# Mutations in a minibinder against molybdopterin converting factor subunit 2

Target, subunit 2 of molybdopterin converting factor from Actinomycetaceae (possibly a single domain): MIFDVKITEKPLADPSSSPGIADIPATSGARVVFNGCVRNHDGGQGVTHLIYSAHPEAEKFLIKAVRDAIQFSLPEGEGALSSEVAGDNAESLDAVFVRHRIGRLEIGETALLVVVDAPHRAAAFKVSTEIVDQIKAQVPIWKDQYFSDGSNHWSNCP

Starting minibinder, 66 residues: MVEIGEYKLNEYVFYAIKFKGEKFYGIVEKDEPLDKVKLKMKPPNDKVKEYYDELLKELKKFVKEN

The target site comprised strand residues S53, A54, W142, D144, N152 and W154 to N156, loop residues H55 to E57, V139 and P140, and helix residues F61 and K136 to Q138. All structures and binding outcomes described here were predicted, and none was measured. Each mutant was made from the running best, initially the starting design, which could not be placed reliably on the target.

## 1. Y7F

Y7F outperformed the starting design in silico. The binder now adopted a defined position, with F7 in its first strand lying against target Q138, V139, P140 and W142. Removing the hydroxyl probably made the ring easier to bury in this largely nonpolar patch. The mutation was kept.

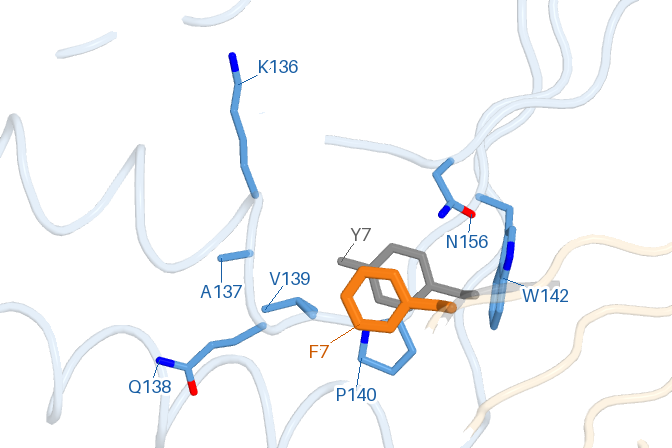
Y7F near target Q138, V139, P140 and W142, with the old side chain in gray, the new one in orange and target residues in blue. Each close-up shows one of several predicted models, with close polar atoms joined by dashes; the text goes by what most predictions agree on, which may be fewer bonds.

## 2. K18L/Y25K

K18L/Y25K was expected to reduce affinity sharply and was dropped. Binder K18 (strand 2) had formed a salt bridge with target D144 and touched W154, while binder Y25 (strand 3) had covered target S53 to P56. The mutant had no reliable placement, and either mutation could have been responsible.

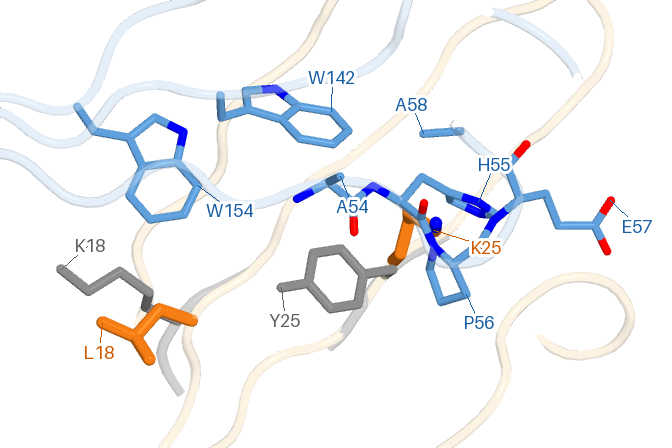
K18L/Y25K laid onto the earlier design's pose, near target H55, P56, W142 and W154.

## 3. G5M

G5M left predicted affinity about unchanged and was not adopted. Binder G5 (strand 1) had only grazed target W142 and W154, whereas methionine rested against both and S155. Binder F7 also reached target N156, while binder K23 lost its hydrogen bond to target S53. The cost of ordering a flexible side chain may have offset the added packing.

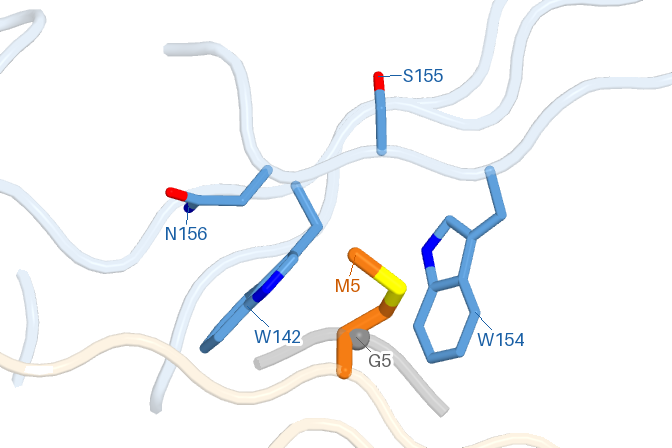
G5M beside target W142, W154, S155 and N156.

## 4. Y25R

Y25R underperformed heavily in silico and was discarded. The binder's tyrosine had lain along target S53, A54, H55 and P56, and with arginine no convincing complex emerged. A flat ring probably suited the histidine and proline surfaces better than a long, charged chain.

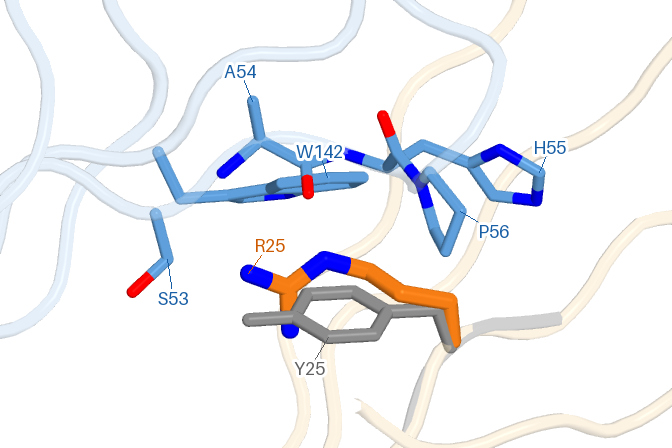
Y25R laid onto the earlier design's pose, near target S53 to P56 and W142.

## 5. G5L

G5L was expected to enhance affinity greatly and joined Y7F in the running best. Leucine contacted target W142, W154 and S155, where glycine had offered almost nothing. As with G5M, binder F7 gained target N156 and binder K23 lost its bond to target S53. The contacts therefore did not distinguish leucine from methionine, although its compact, less flexible shape may have fitted the tryptophans better.

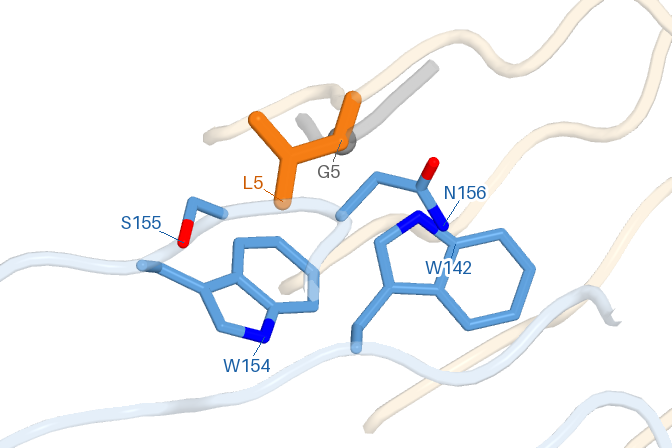
G5L beside target W142, W154, S155 and N156.

## 6. E6P

In silico, E6P underperformed the running best by a wide margin and was not kept. Binder E6 (strand 1) had made no consistent target contact. P6 and binder L5 gained backbone hydrogen bonds to target N156 and W142, respectively, and binder F7 touched W142, but binder Y12 left target F61. These changes did not readily explain the result. Proline, which restricts the backbone and lacks an amide hydrogen, may have strained the strand.

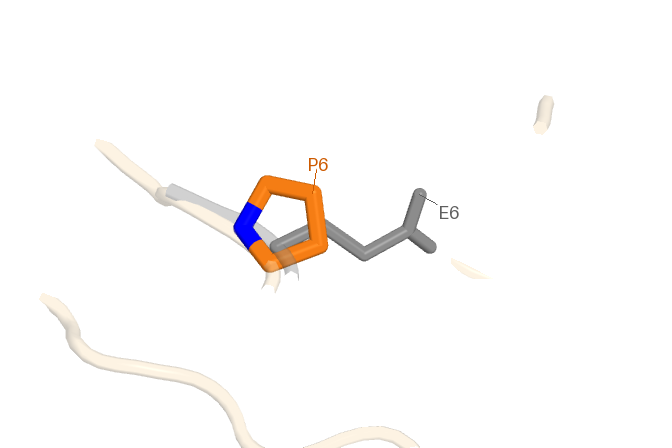
E6P, with no target residue close enough to be drawn.

## 7. F14Q

F14Q was expected to reduce affinity severely, so phenylalanine stayed. From strand 2, binder F14 had contacted target H55, F61, P140 and W142, whereas the mutant could not be positioned with confidence. A polar amide was probably costly to bury among these rings.

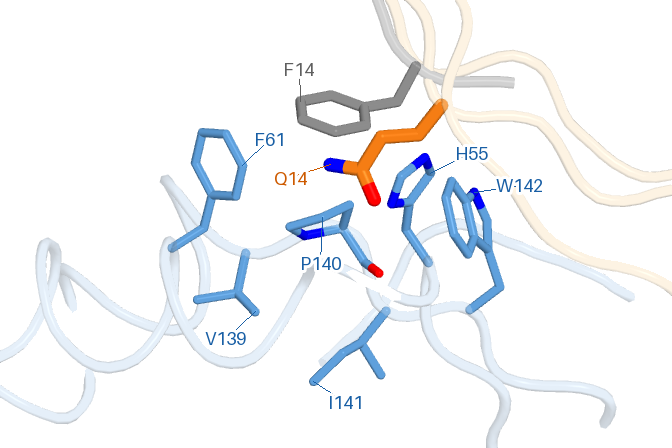
F14Q laid onto the earlier design's pose, near target H55, F61, P140 and W142.

## 8. K40F

K40F underperformed in silico and was set aside. Binder K40 (strand 4) had touched target P56 and formed a salt bridge with E57. Phenylalanine kept P56 and added H55 but gave up the charge pair, a plausible cause of the decline. Binder E6 and G26 gained backbone hydrogen bonds to the target, while binder F7 and Y25 lost contact with target N156 and A54, respectively.

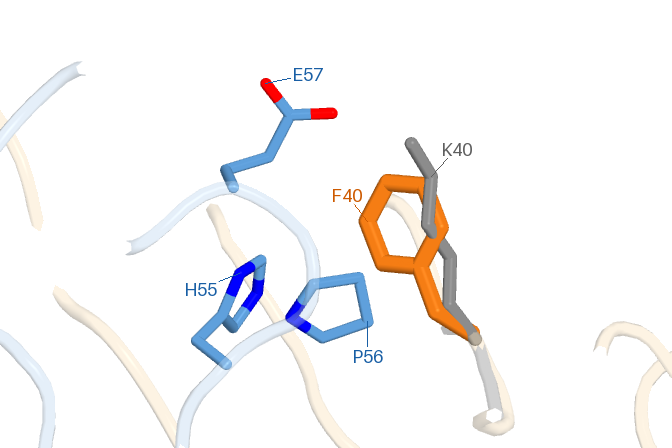
K40F beside target H55, P56 and E57.

## 9. L5Y

With L5Y, a large reduction in affinity was expected, and leucine was retained. Binder L5 had fitted against target W142, W154 and S155, but the tyrosine mutant had no dependable binding mode. Since leucine and methionine had both been accommodated, the rigid, hydroxyl-bearing ring was probably too bulky.

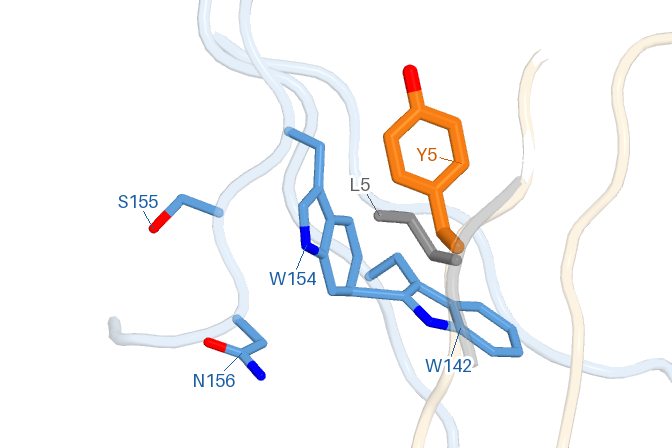
L5Y beside target W142, W154, S155 and N156.

## 10. E3W/Y25D

E3W/Y25D strongly underperformed in silico and was dropped. Binder E3 (strand 1) had touched target W154, and binder Y25 had spanned target S53 to P56 and W142. No reliable complex remained. The effects could not be separated, although the result agreed with Y25R in suggesting that a charged residue was a poor substitute for the ring.

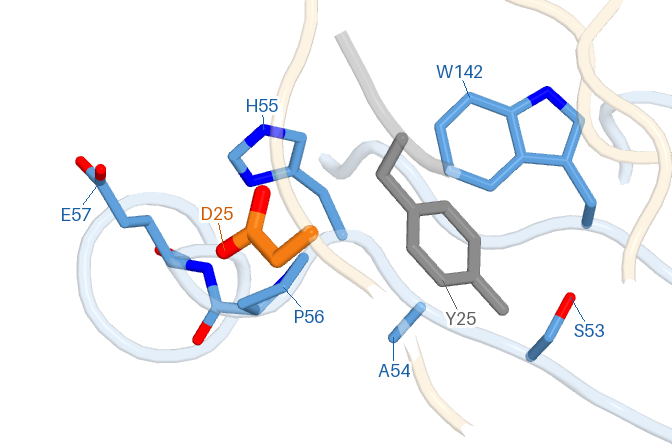
Y25D laid onto the earlier design's pose, near target S53 to E57 and W142.

## 11. G26P

G26P was expected to reduce affinity substantially and was not carried forward. Both glycine and proline at this strand 3 position only brushed target H55. Binder Y25 gained a backbone hydrogen bond to H55 but lost target A54, and binder K40 came away from target P56. Proline may have distorted the strand and displaced nearby side chains.

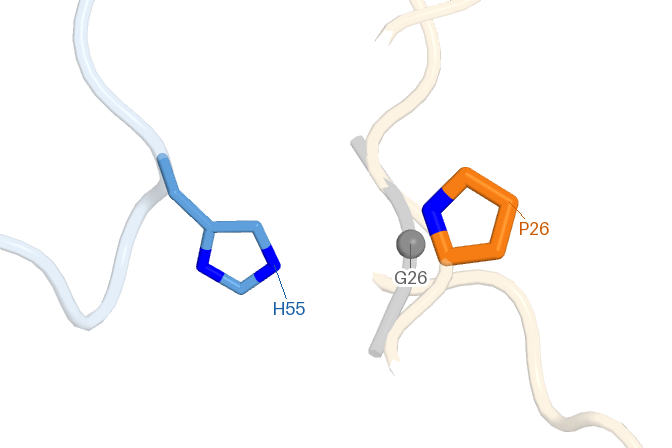
G26P beside target H55.

## 12. A16I

The A16I mutant underperformed markedly in silico and was discarded. Binder A16 (strand 2) had sat against target W142 and W154, and with isoleucine the binder's position became uncertain. The tryptophans probably left room for little more than a methyl group.

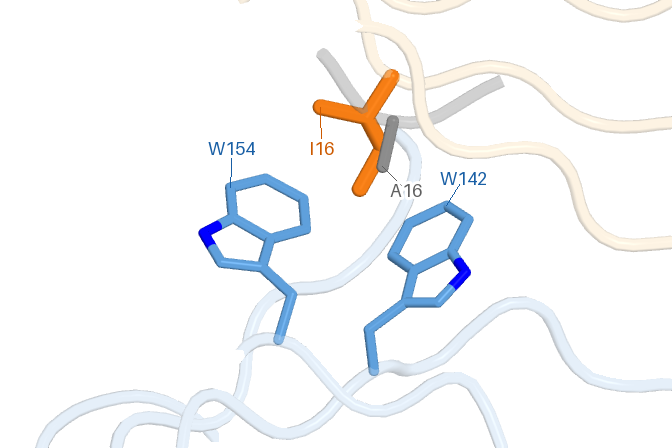
A16I beside target W142 and W154.

## 13. L5N

L5N was expected to reduce affinity greatly, so leucine remained. Asparagine still touched target W142 and W154 and formed a hydrogen bond to the W154 backbone, but lacked leucine's contact with S155. The polar bond apparently could not replace hydrophobic burial against the tryptophans.

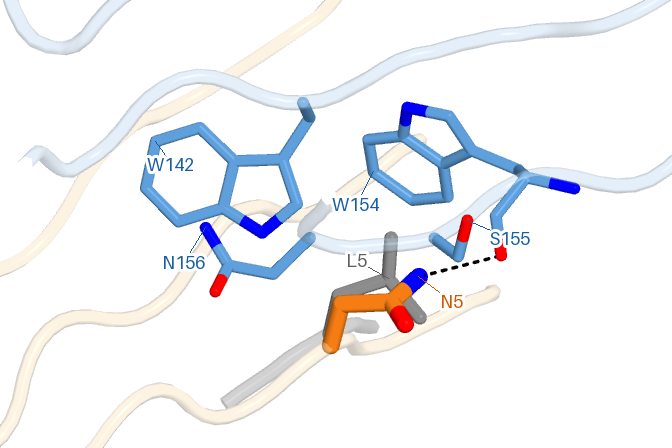
L5N beside target W142, W154, S155 and N156.

## 14. A16K

In silico, A16K underperformed severely and was rejected. The binder alanine's contacts with target W142 and W154 gave way to an undefined complex. As with isoleucine, crowding was the likely cause, here perhaps compounded by burial of a charge.

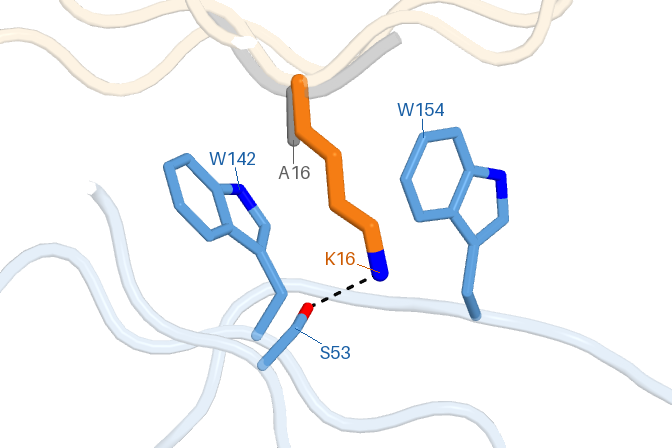
A16K beside target S53, W142 and W154.

## 15. K18I

K18I was expected to reduce affinity sharply and was not adopted. Isoleucine preserved the contact with target W154 but lost the salt bridge to D144. A new backbone hydrogen bond from binder E6 to target N156 and contact between binder I27 and target F61 did not compensate. This suggested that lysine's charge mattered, consistent with K18L/Y25K.

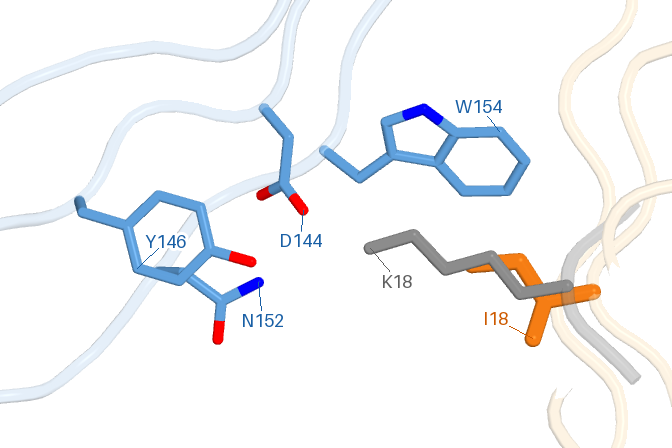
K18I beside target D144, Y146, N152 and W154.

## 16. K40Y

K40Y underperformed the running best in silico, and lysine was kept. Tyrosine lay against target H55 and P56 and replaced the salt bridge to E57 with a hydrogen bond. Binder E6 and G26 gained backbone hydrogen bonds, while binder Y25 and K42 lost target A54 and P56, respectively. Together with K40F, this pointed to a preference for positive charge opposite E57.

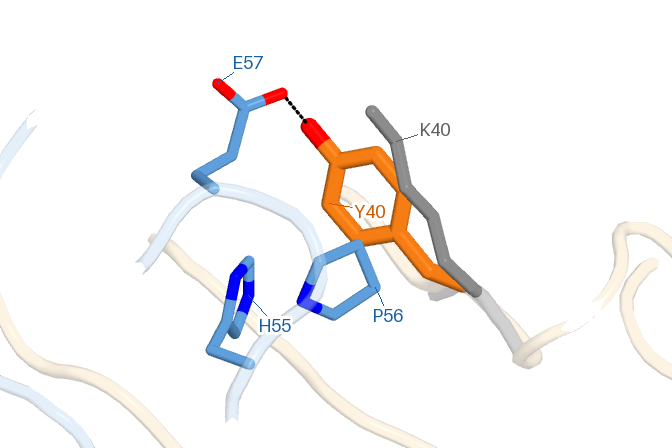
K40Y beside target H55, P56 and E57.

## 17. K23L/I27L

K23L/I27L was expected to enhance affinity, and both strand 3 mutations were carried forward. Binder K23 had only skimmed target I51 and S53, whereas L23 rested on W154. Binder L27 made fuller contact with target H55 than isoleucine had, and binder E6 gained a backbone hydrogen bond to target N156. Better coverage of the target's rings may have helped, but neither mutation was tested alone.

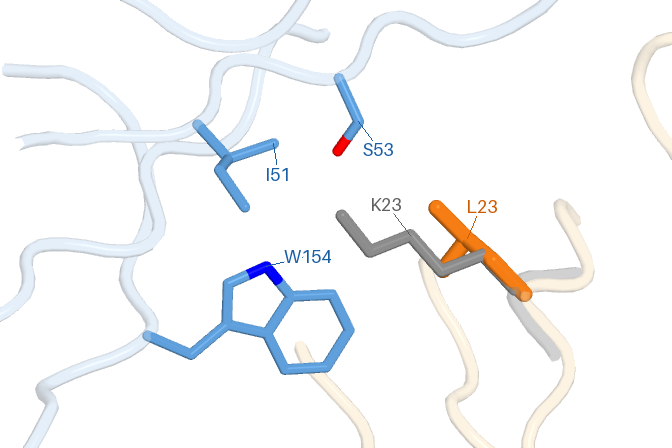
K23L beside target I51, S53 and W154.

## 18. G26H/L27F

G26H/L27F underperformed heavily in silico and was dropped. Binder F27 kept leucine's contact with target H55 and added F61. However, binder H26 found no stable partner where glycine had grazed H55, and binder K40 lost target P56. The added bulk of either residue may have disturbed the fit along this target loop.

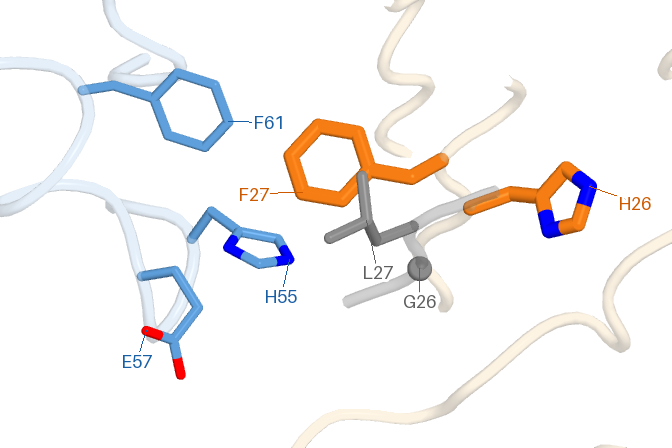
G26H/L27F beside target H55, E57 and F61.

## 19. F14A

F14A outperformed the running best in silico and was retained. Of the phenylalanine's target partners, H55, F61, P140 and W142, alanine kept only W142, while binder L27 now reached F61. The contacts alone did not explain the gain. A small nonpolar residue may have let its neighbors settle without the burial penalty inferred for glutamine.

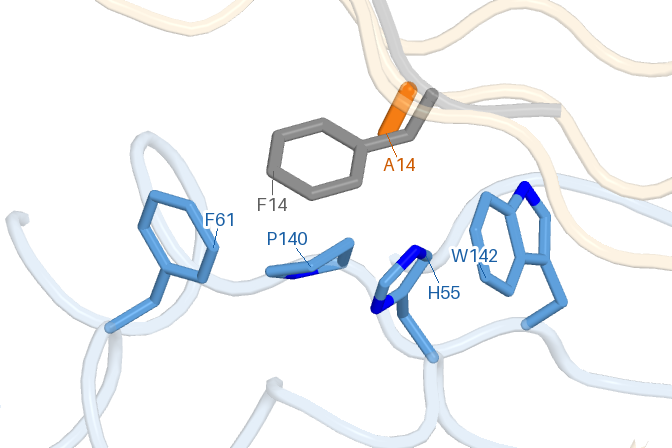
F14A beside target H55, F61, P140 and W142.

## The best design and the target's preferences

The best design carried G5L/Y7F/F14A/K23L/I27L. It far outperformed the starting design in silico and had a confidently predicted interface.

Final sequence: MVEILEFKLNEYVAYAIKFKGELFYGLVEKDEPLDKVKLKMKPPNDKVKEYYDELLKELKKFVKEN

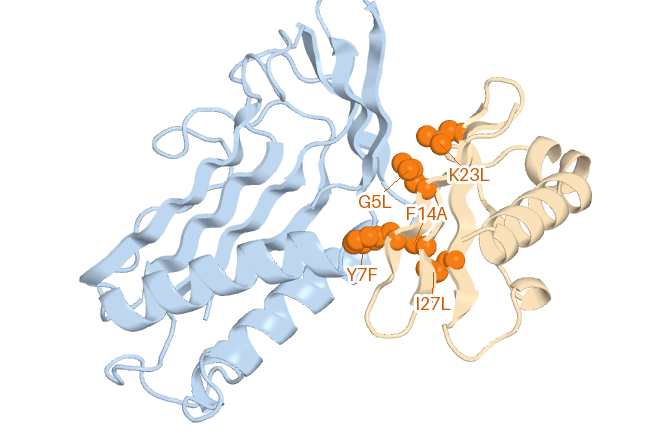
The final complex, with the target in pale blue, the binder in pale orange and side chains that differ from the start as orange spheres.

The predictions favored a largely hydrophobic binder sheet with closely matched side-chain sizes. Against target W142 and W154, they favored leucine at binder position 5 and alanine at 16. Position 7 suited phenylalanine along target A137 to P140, and position 25 suited tyrosine over target A54 to P56. At position 14, alanine was preferred to phenylalanine, and both to glutamine. Leucines at 23 and 27 were favored as a pair, the former meeting target W154 and the latter H55 and F61.

Around this core, the predictions favored lysines at binder positions 18 and 40, opposite target D144 and E57. Binder E6 and N10 supplied hydrogen bonds to target N156 and Q138, and binder L9 and Y12 covered target F61, although positions 9, 10 and 12 were never varied.

The changes to avoid, according to the predictions, were proline at binder strand positions 6 and 26, larger residues at 16, tyrosine or asparagine at 5, a charged residue at 25, and loss of either salt bridge, even in exchange for additional packing.